The site on Arabidopsis thaliana chloroplastic peptide methionine sulfoxide reductase B2 posed a problem of mixed chemistry. Built almost entirely from loops, it presented aromatic rings and prolines among polar and charged groups, all of which a nanobody had to accommodate together. Every structure and outcome here came from computation, not from experiment.

Target sequence: AMGSSAPESVNKPEEEWRAILSPEQFRILRQKGTEYPGTGEYNKVFDDGIYCCAGCGTPLYKSTTKFDSGCGWPAFFDGLPGAITRTPDPDGRRIEITCAACGGHLGHVFKGEGFPTPTDERHCVNSISLKFTPENPTL

Starting nanobody: QLQLVESGGGLVQAGGSLRLSCTASGSTSLMGWFRQGPGKEREFVAVILGSGGSTYYVDSVKGRFTISRDNAKNTLYLQMNSLKSEDTAVYYCAAFAFTGGIGYTYWGKGTRVTVSS

In silico complex, binder last:
Amino acid sequence: AMGSSAPESVNKPEEEWRAILSPEQFRILRQKGTEYPGTGEYNKVFDDGIYCCAGCGTPLYKSTTKFDSGCGWPAFFDGLPGAITRTPDPDGRRIEITCAACGGHLGHVFKGEGFPTPTDERHCVNSISLKFTPENPTL
Amino acid sequence: QLQLVESGGGLVQAGGSLRLSCTASGSTSLMGWFRQGPGKEREFVAVILGSGGSTYYVDSVKGRFTISRDNAKNTLYLQMNSLKSEDTAVYYCAAFAFTGGIGYTYWGKGTRVTVSS
Repeated sequence: AMGSSAPESVNKPEEEWRAILSPEQFRILRQKGTEYPGTGEYNKVFDDGIYCCAGCGTPLYKSTTKFDSGCGWPAFFDGLPGAITRTPDPDGRRIEITCAACGGHLGHVFKGEGFPTPTDERHCVNSISLKFTPENPTL
Repeated sequence: QLQLVESGGGLVQAGGSLRLSCTASGSTSLMGWFRQGPGKEREFVAVILGSGGSTYYVDSVKGRFTISRDNAKNTLYLQMNSLKSEDTAVYYCAAFAFTGGIGYTYWGKGTRVTVSS
């Protein structure tokens, strides 16, 4: 695993993932699909809260790092400590980001694009890979 | 081209306050403040995400600085309280804005803040 402080692993056979995920969640999280730009539930959501892995529930991103990059997918400038694993794509052009706990595909991270944010990183994430938990959850 | 004009810098005693302003010539998606102290690289200070959205601050200014924006005036503010000598820097306004559907980052020329002990 990337990093020194990964969350507890959530390992399941792929057929078990297929049984608990919706078909579209499985295509994105397990088969590394990409949702169409502009279609994701969280594209225009900027409410306070936490974005968790839709597969395993691991917290991944805080709303305070979310910004509108114009790319058609949710964008975050930083992940929670140890939550995100980075792996170069086989062609070497992009860096895949996955949930460190379960390996679920999130999208890609881009660096150095010139955003006026603390990291100048854009974690470009499929909405269906995420589940949002509001800051004021029901007790 | 989006233009950003900072103002409000000056000389202030430690413990004092200053309010910086940055007026944009058009609409922006997000805006923030960076600073460059003597002999140092430019560093992040604060950002406000979206129109009046979430704010984020570097730890060293948390509780002392407040970022805000007035969307009707296309103006970003930085209220700096309890200033310290280490806050001495040129403060730059930055904004991300869309032109023809393409996003660009724009920078102001900076405004100098000097905090005397």

Numbering runs sequentially along each chain and follows no antibody scheme.

## Variant 1: position 47

The binder's Val47, which grazed target Pro116, became Tyr. Carrying this substitution, the binder was predicted to attach less firmly than the starting design. No reliable pose emerged, perhaps because the ring needed more room than was available.

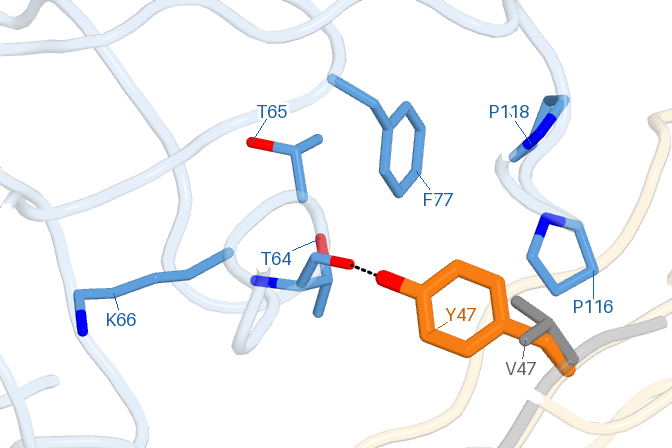
Val47 to Tyr, with the old side chain gray, the new one orange, and target residues including Phe77 and Pro116 blue. Only one of the repeated predictions is pictured each time, with dashes for its possible hydrogen bonds; the description keeps to bonds found in a majority of the models.

## Variant 2: positions 49 and 96

Leu49 to Ile came with Phe96 to Ala. The leucine had brushed target Thr64, Thr65 and Lys66, and the phenylalanine had rested on target Ser69, Phe115 and Pro116. With both included, the binder was expected to underperform the working design, still the starting sequence. Its placement was uncertain. Lost aromatic packing was a plausible cause, though neither substitution was tested alone.

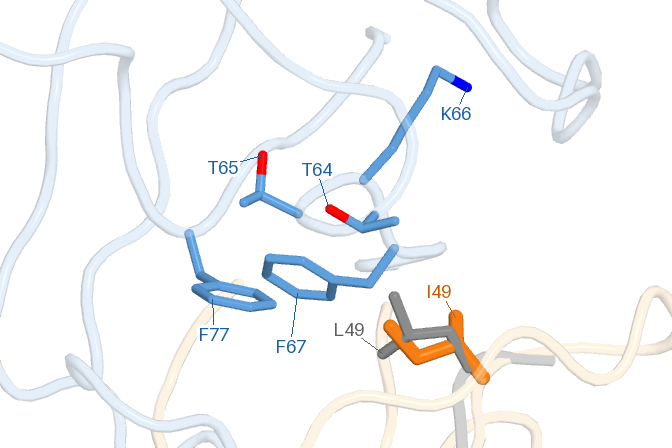
Leu49 to Ile, overlaid on the earlier pose, beside target Thr64, Thr65 and Lys66.

## Variant 3: position 105

Thr105 to Val replaced a residue that hydrogen-bonded to the target's Gly114 backbone and lay against its Pro116. The predicted effect on binding was unfavorable, and no dependable pose was found. Valine resembles threonine without the hydroxyl, suggesting that this spot preferred some polarity.

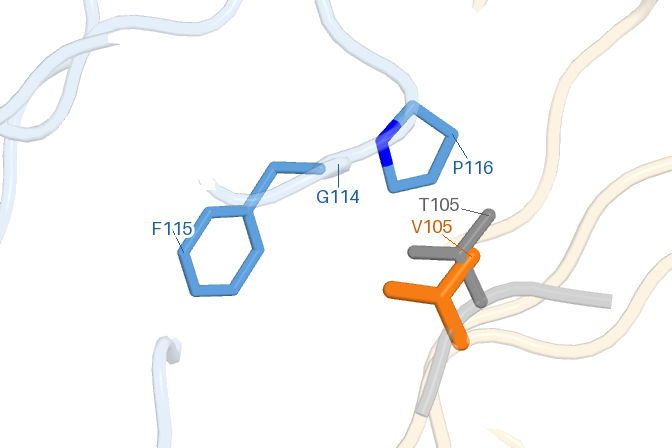
Thr105 to Val beside target Gly114, Phe115 and Pro116.

## Variant 4: position 56

Tyr56 to Trp enlarged a ring seated on target Phe77 and Pro118. Carrying it, the binder was modelled as attaching less firmly. It could not be placed with confidence, possibly because the broader indole did not fit that seat.

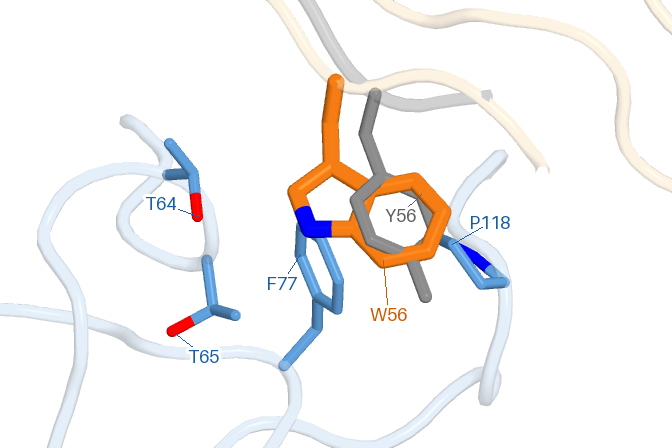
Tyr56 to Trp beside target Phe77 and Pro118.

## Variant 5: positions 49 and 105

Leu49 to Val shortened a side chain skimming target Thr64 through Lys66, while Thr105 to Arg replaced the partner of target Gly114 and Pro116. As long as both were present, the binder was predicted to trail the working design. No clear pose resulted. A long, charged arginine may have suited that loop poorly, but the valine could also have contributed.

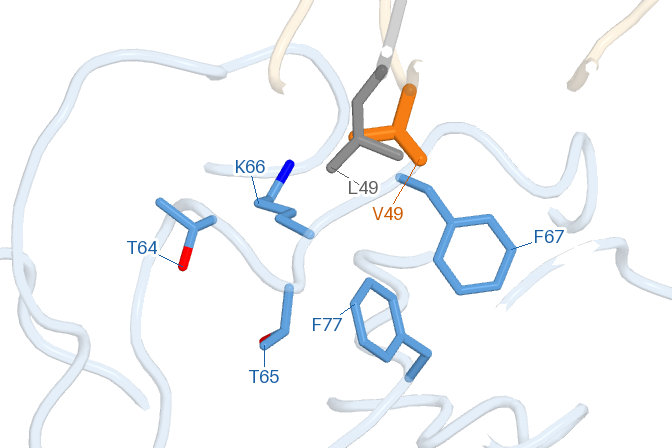
Leu49 to Val beside target Thr64, Lys66 and Phe67.

## Variant 6: positions 94 and 98

Ala94 to Ser was paired with Phe98 to Tyr. The alanine had just reached target Pro116, and the phenylalanine had lain against target Asp68 and Gly70. The computed effect on binding was favorable, and this became the working design.

Tyr98 hydrogen-bonded to the target's Ser69 backbone and stayed against its Gly70, while Ser94 remained peripheral. The binder's Val47 settled onto target Pro116, and its Leu49 gained packing on target Phe67 and a backbone-to-backbone hydrogen bond with target Asp68. The binder's Phe96 and Thr105 gave up their packing on that proline. The tyrosine hydroxyl may have helped reseat the interface, but the credit belonged to the pair.

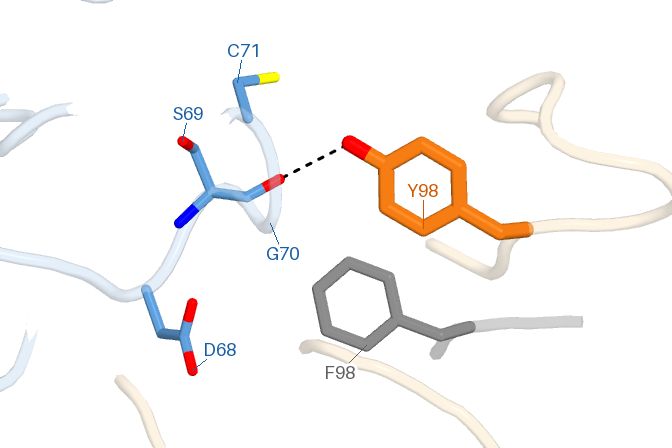
Phe98 to Tyr beside target Asp68, Ser69 and Gly70.

## Variant 7: positions 30 and 94

Leu30 to Gly removed a side chain spanning target Phe67 and Pro116, and Ser94 to Asn enlarged one grazing the same proline. Carrying both, the binder was predicted to attach far less firmly, and it had no credible pose. Glycine probably left a hydrophobic gap, although asparagine might also have crowded the interface.

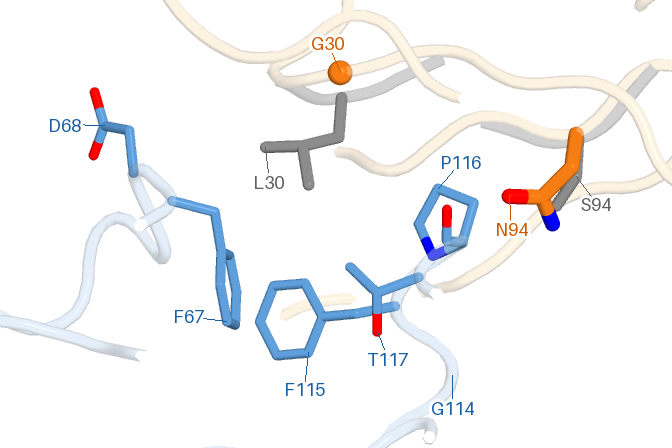
Leu30 to Gly and Ser94 to Asn, overlaid on the earlier pose, beside target Phe67 and Pro116.

## Variant 8: positions 94 and 96

Ser94 to Ala restored the original residue at the fringe of target Pro116, and Phe96 to Leu replaced the ring on target Gly114 and Phe115. With these included, the binder was expected to underperform the working design.

Ala94 still grazed the proline, and Leu96 met target Phe115 and Pro116. The binder's Tyr98 and Thr105 gained contacts, but the threonine lost its packing on target Gly114. The binder's Val47 packing and Leu49 backbone bond also disappeared, which may have outweighed the gains. Neither substitution could be blamed alone.

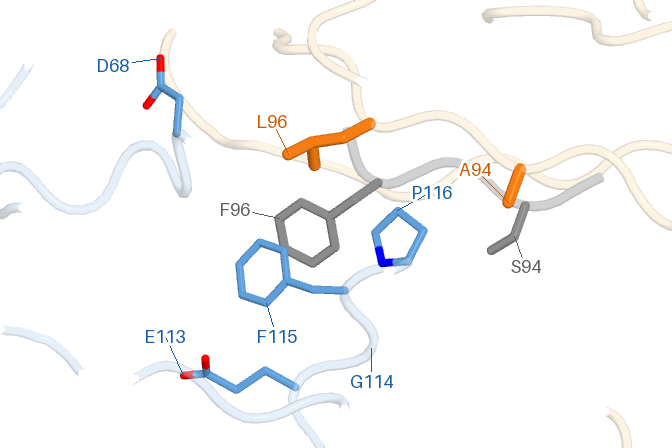
Phe96 to Leu and Ser94 to Ala beside target Gly114, Phe115 and Pro116.

## Variant 9: position 32

Gly32 to Ser added a side chain where the binder scarcely met target Pro116. The predicted effect on binding was unfavorable. Ser32 packed against that proline and hydrogen-bonded to its backbone, and other contacts formed nearby, yet the binder again lost its Val47 packing and Leu49 backbone bond. The added bulk may have nudged the interface out of register.

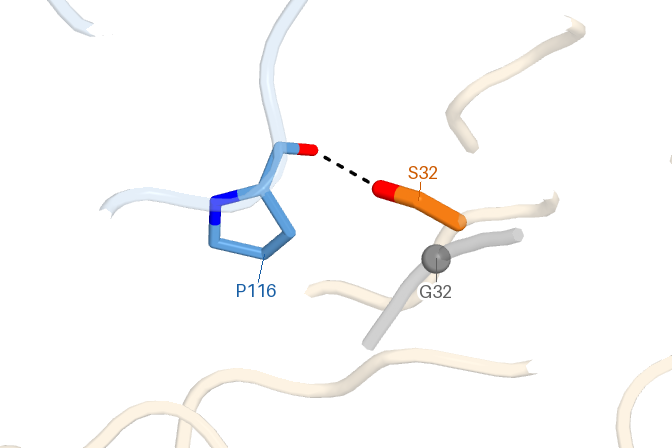
Gly32 to Ser beside target Pro116.

## Variant 10: position 47

Val47 to Phe altered a residue that now rested on target Pro116. Carrying it, the binder was computed to attach far less firmly. No trustworthy pose emerged, and as with tyrosine, the ring was probably too large.

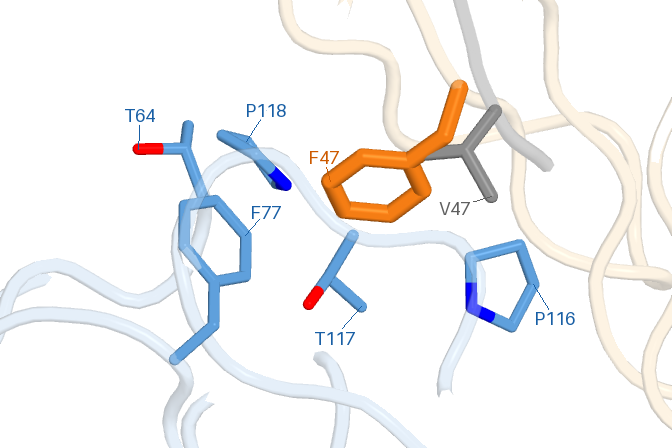
Val47 to Phe beside target Phe77, Pro116 and Pro118.

## Variant 11: positions 47 and 96

Val47 to Pro and Phe96 to Pro changed residues that together covered target Gly114 through Pro116. With both included, the binder was predicted to fall far behind the working design. Its pose was unresolved. Proline restricts the backbone and lacks an amide hydrogen, so either substitution might have distorted the nanobody.

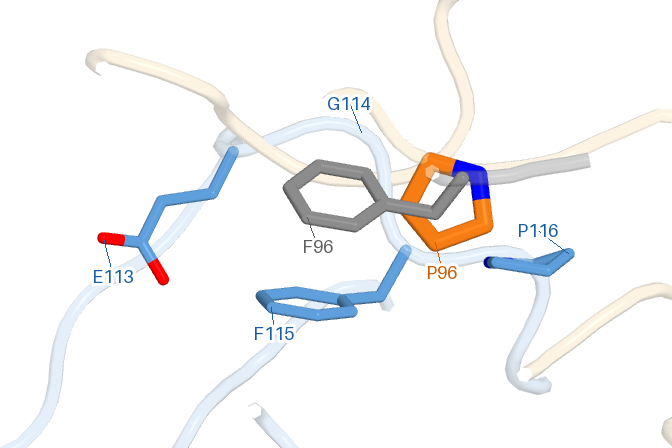
Phe96 to Pro, overlaid on the earlier pose, beside target Gly114 and Phe115.

## Variant 12: position 56

Tyr56 to Trp recurred in the updated working design, where the tyrosine still lay on target Phe77 and Pro118. The modelled effect on binding was strongly unfavorable, with no reliable pose. A loss in both backgrounds suggested that tryptophan itself fitted poorly here.

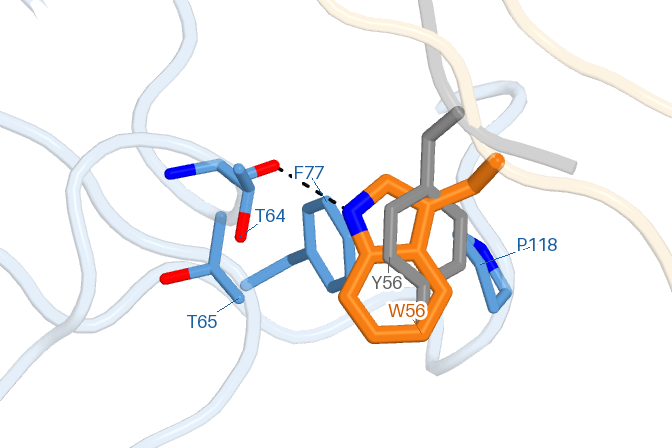
Tyr56 to Trp beside target Thr64, Phe77 and Pro118.

## Variant 13: position 50

Gly50 to Ala added a methyl group to a residue that brushed target Asp68. Carrying it, the binder was predicted to attach more firmly, and the substitution was kept. Ala50 lay against target Phe46, probably adding a small hydrophobic contact without disturbing the others. Alanine may also have steadied the loop.

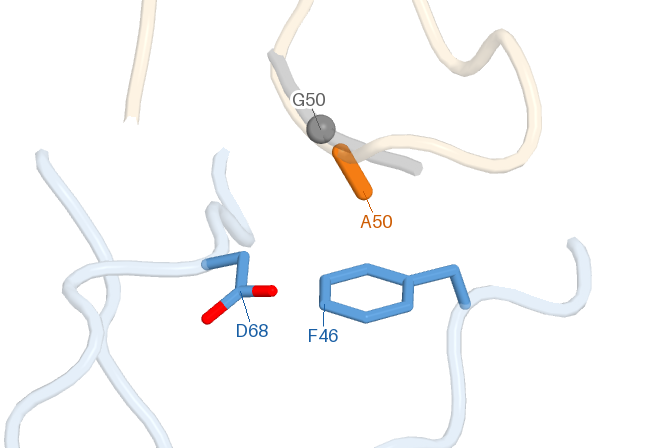
Gly50 to Ala beside target Phe46 and Asp68.

## Variant 14: position 31

Met31 to Trp replaced a residue in marginal contact with target Pro116. As long as it was included, the binder was expected to underperform the working design. Trp31 found no lasting target contact. The binder's Phe96 shifted from target Gly114 to Pro116, and its Tyr98 gained a hydrogen bond, while its Val47 packing and Leu49 backbone bond were lost, suggesting an indirect effect on seating.

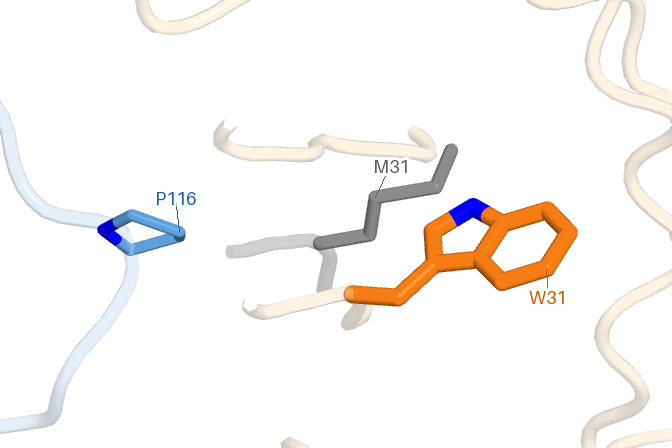
Met31 to Trp beside target Pro116.

## Variant 15: position 105

Thr105 to Ser trimmed a residue that touched target Gly114 and hydrogen-bonded to its backbone. The predicted effect on binding was favorable, and the substitution was carried forward. Ser105 kept the packing but lost the hydrogen bond, so the contacts did not explain the gain. A smaller side chain that remained polar may simply have fitted more easily.

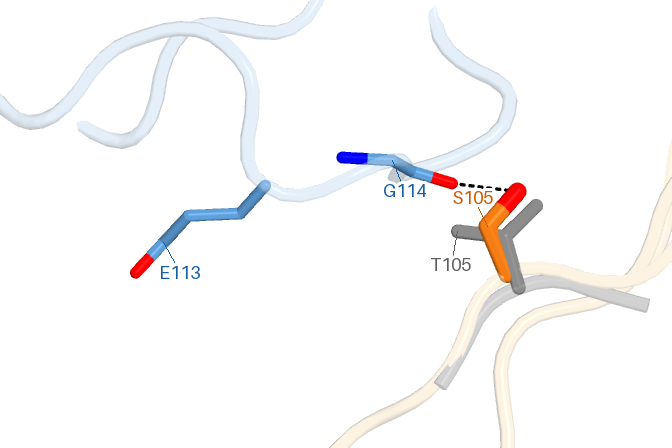
Thr105 to Ser beside target Glu113 and Gly114.

## Variant 16: positions 96 and 98

Phe96 to Asn removed the ring on target Gly114 and Phe115. Tyr98 to Met removed the one covering target Ser69 and Gly70 and bonding to that serine's backbone. Carrying both, the binder was modelled as attaching far less firmly, and its placement was uncertain. Lost aromatic packing was a likely cause, though the share of each substitution was unknown.

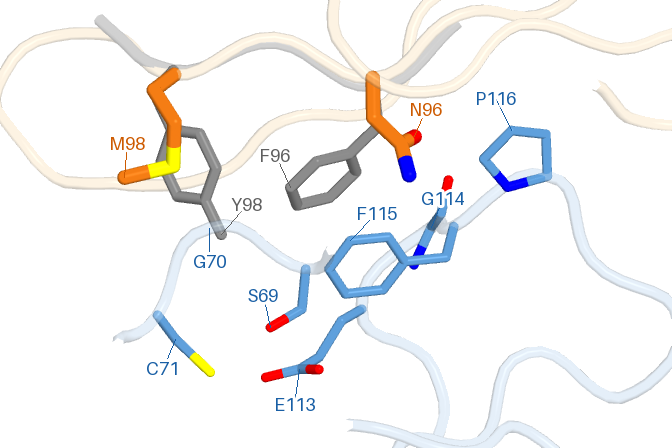
Phe96 to Asn and Tyr98 to Met, overlaid on the earlier pose, beside target Ser69, Gly70, Gly114 and Phe115.

## Variant 17: position 30

Leu30 to Thr changed the residue bridging target Phe67 and Pro116. With it included, the binder was predicted to fall far short of the working design. No convincing pose was found. Threonine was probably too short and polar to bridge those rings, consistent with the earlier glycine variant.

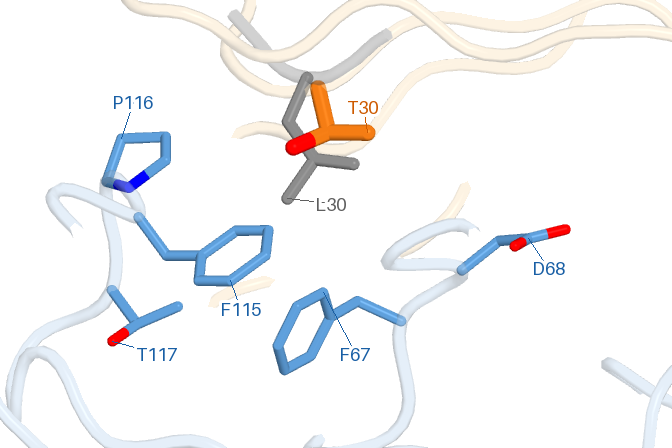
Leu30 to Thr beside target Phe67 and Pro116.

## The resulting design

The best design was variant 15, which combined Gly50 to Ala, Ala94 to Ser, Phe98 to Tyr and Thr105 to Ser. It was predicted to bind far better than the start, although its modelled interface was only moderately confident.

Final sequence: QLQLVESGGGLVQAGGSLRLSCTASGSTSLMGWFRQGPGKEREFVAVILASGGSTYYVDSVKGRFTISRDNAKNTLYLQMNSLKSEDTAVYYCSAFAYTGGIGYSYWGKGTRVTVSS

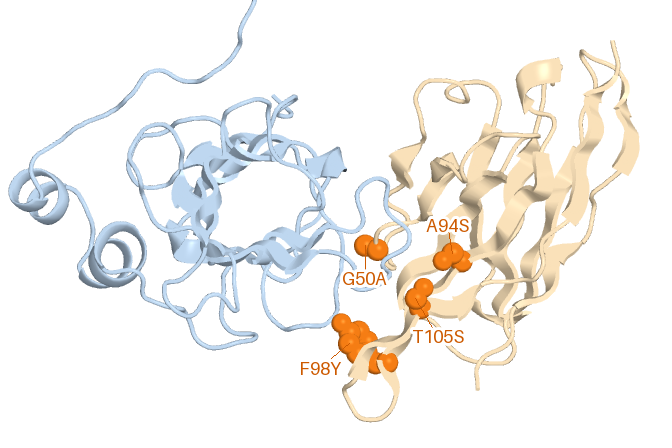
The final complex, with the target pale blue, the binder pale orange and the side chains that differ from the start as orange spheres.

## What the predictions favored

The predictions favored a close hydrophobic fit around target Pro116, supplied by the binder's Leu30, Phe34 and Val47. The binder's Phe44 and Tyr56 extended this to target Pro118, while its Leu49 covered target Phe67 and Phe77 and paired with the target's Asp68 backbone. Aromatic residues were preferred against the glycine-containing loops: Phe96 on target Gly114 and Phe115, and Tyr98, introduced together with Ser94, on target Ser69 and Gly70. Elsewhere on the binder, small residues did best, with glycine at 32, alanine at 50 and serine at 105.

The predictions disfavored rings at binder position 47, tryptophan at 31 or 56, a shorter side chain at 30, valine at 105, and every combination that removed Phe96. New contacts alone were a poor guide, since variants that gained hydrogen bonds while losing the binder's Val47 packing and Leu49 backbone bond were all expected to bind less well.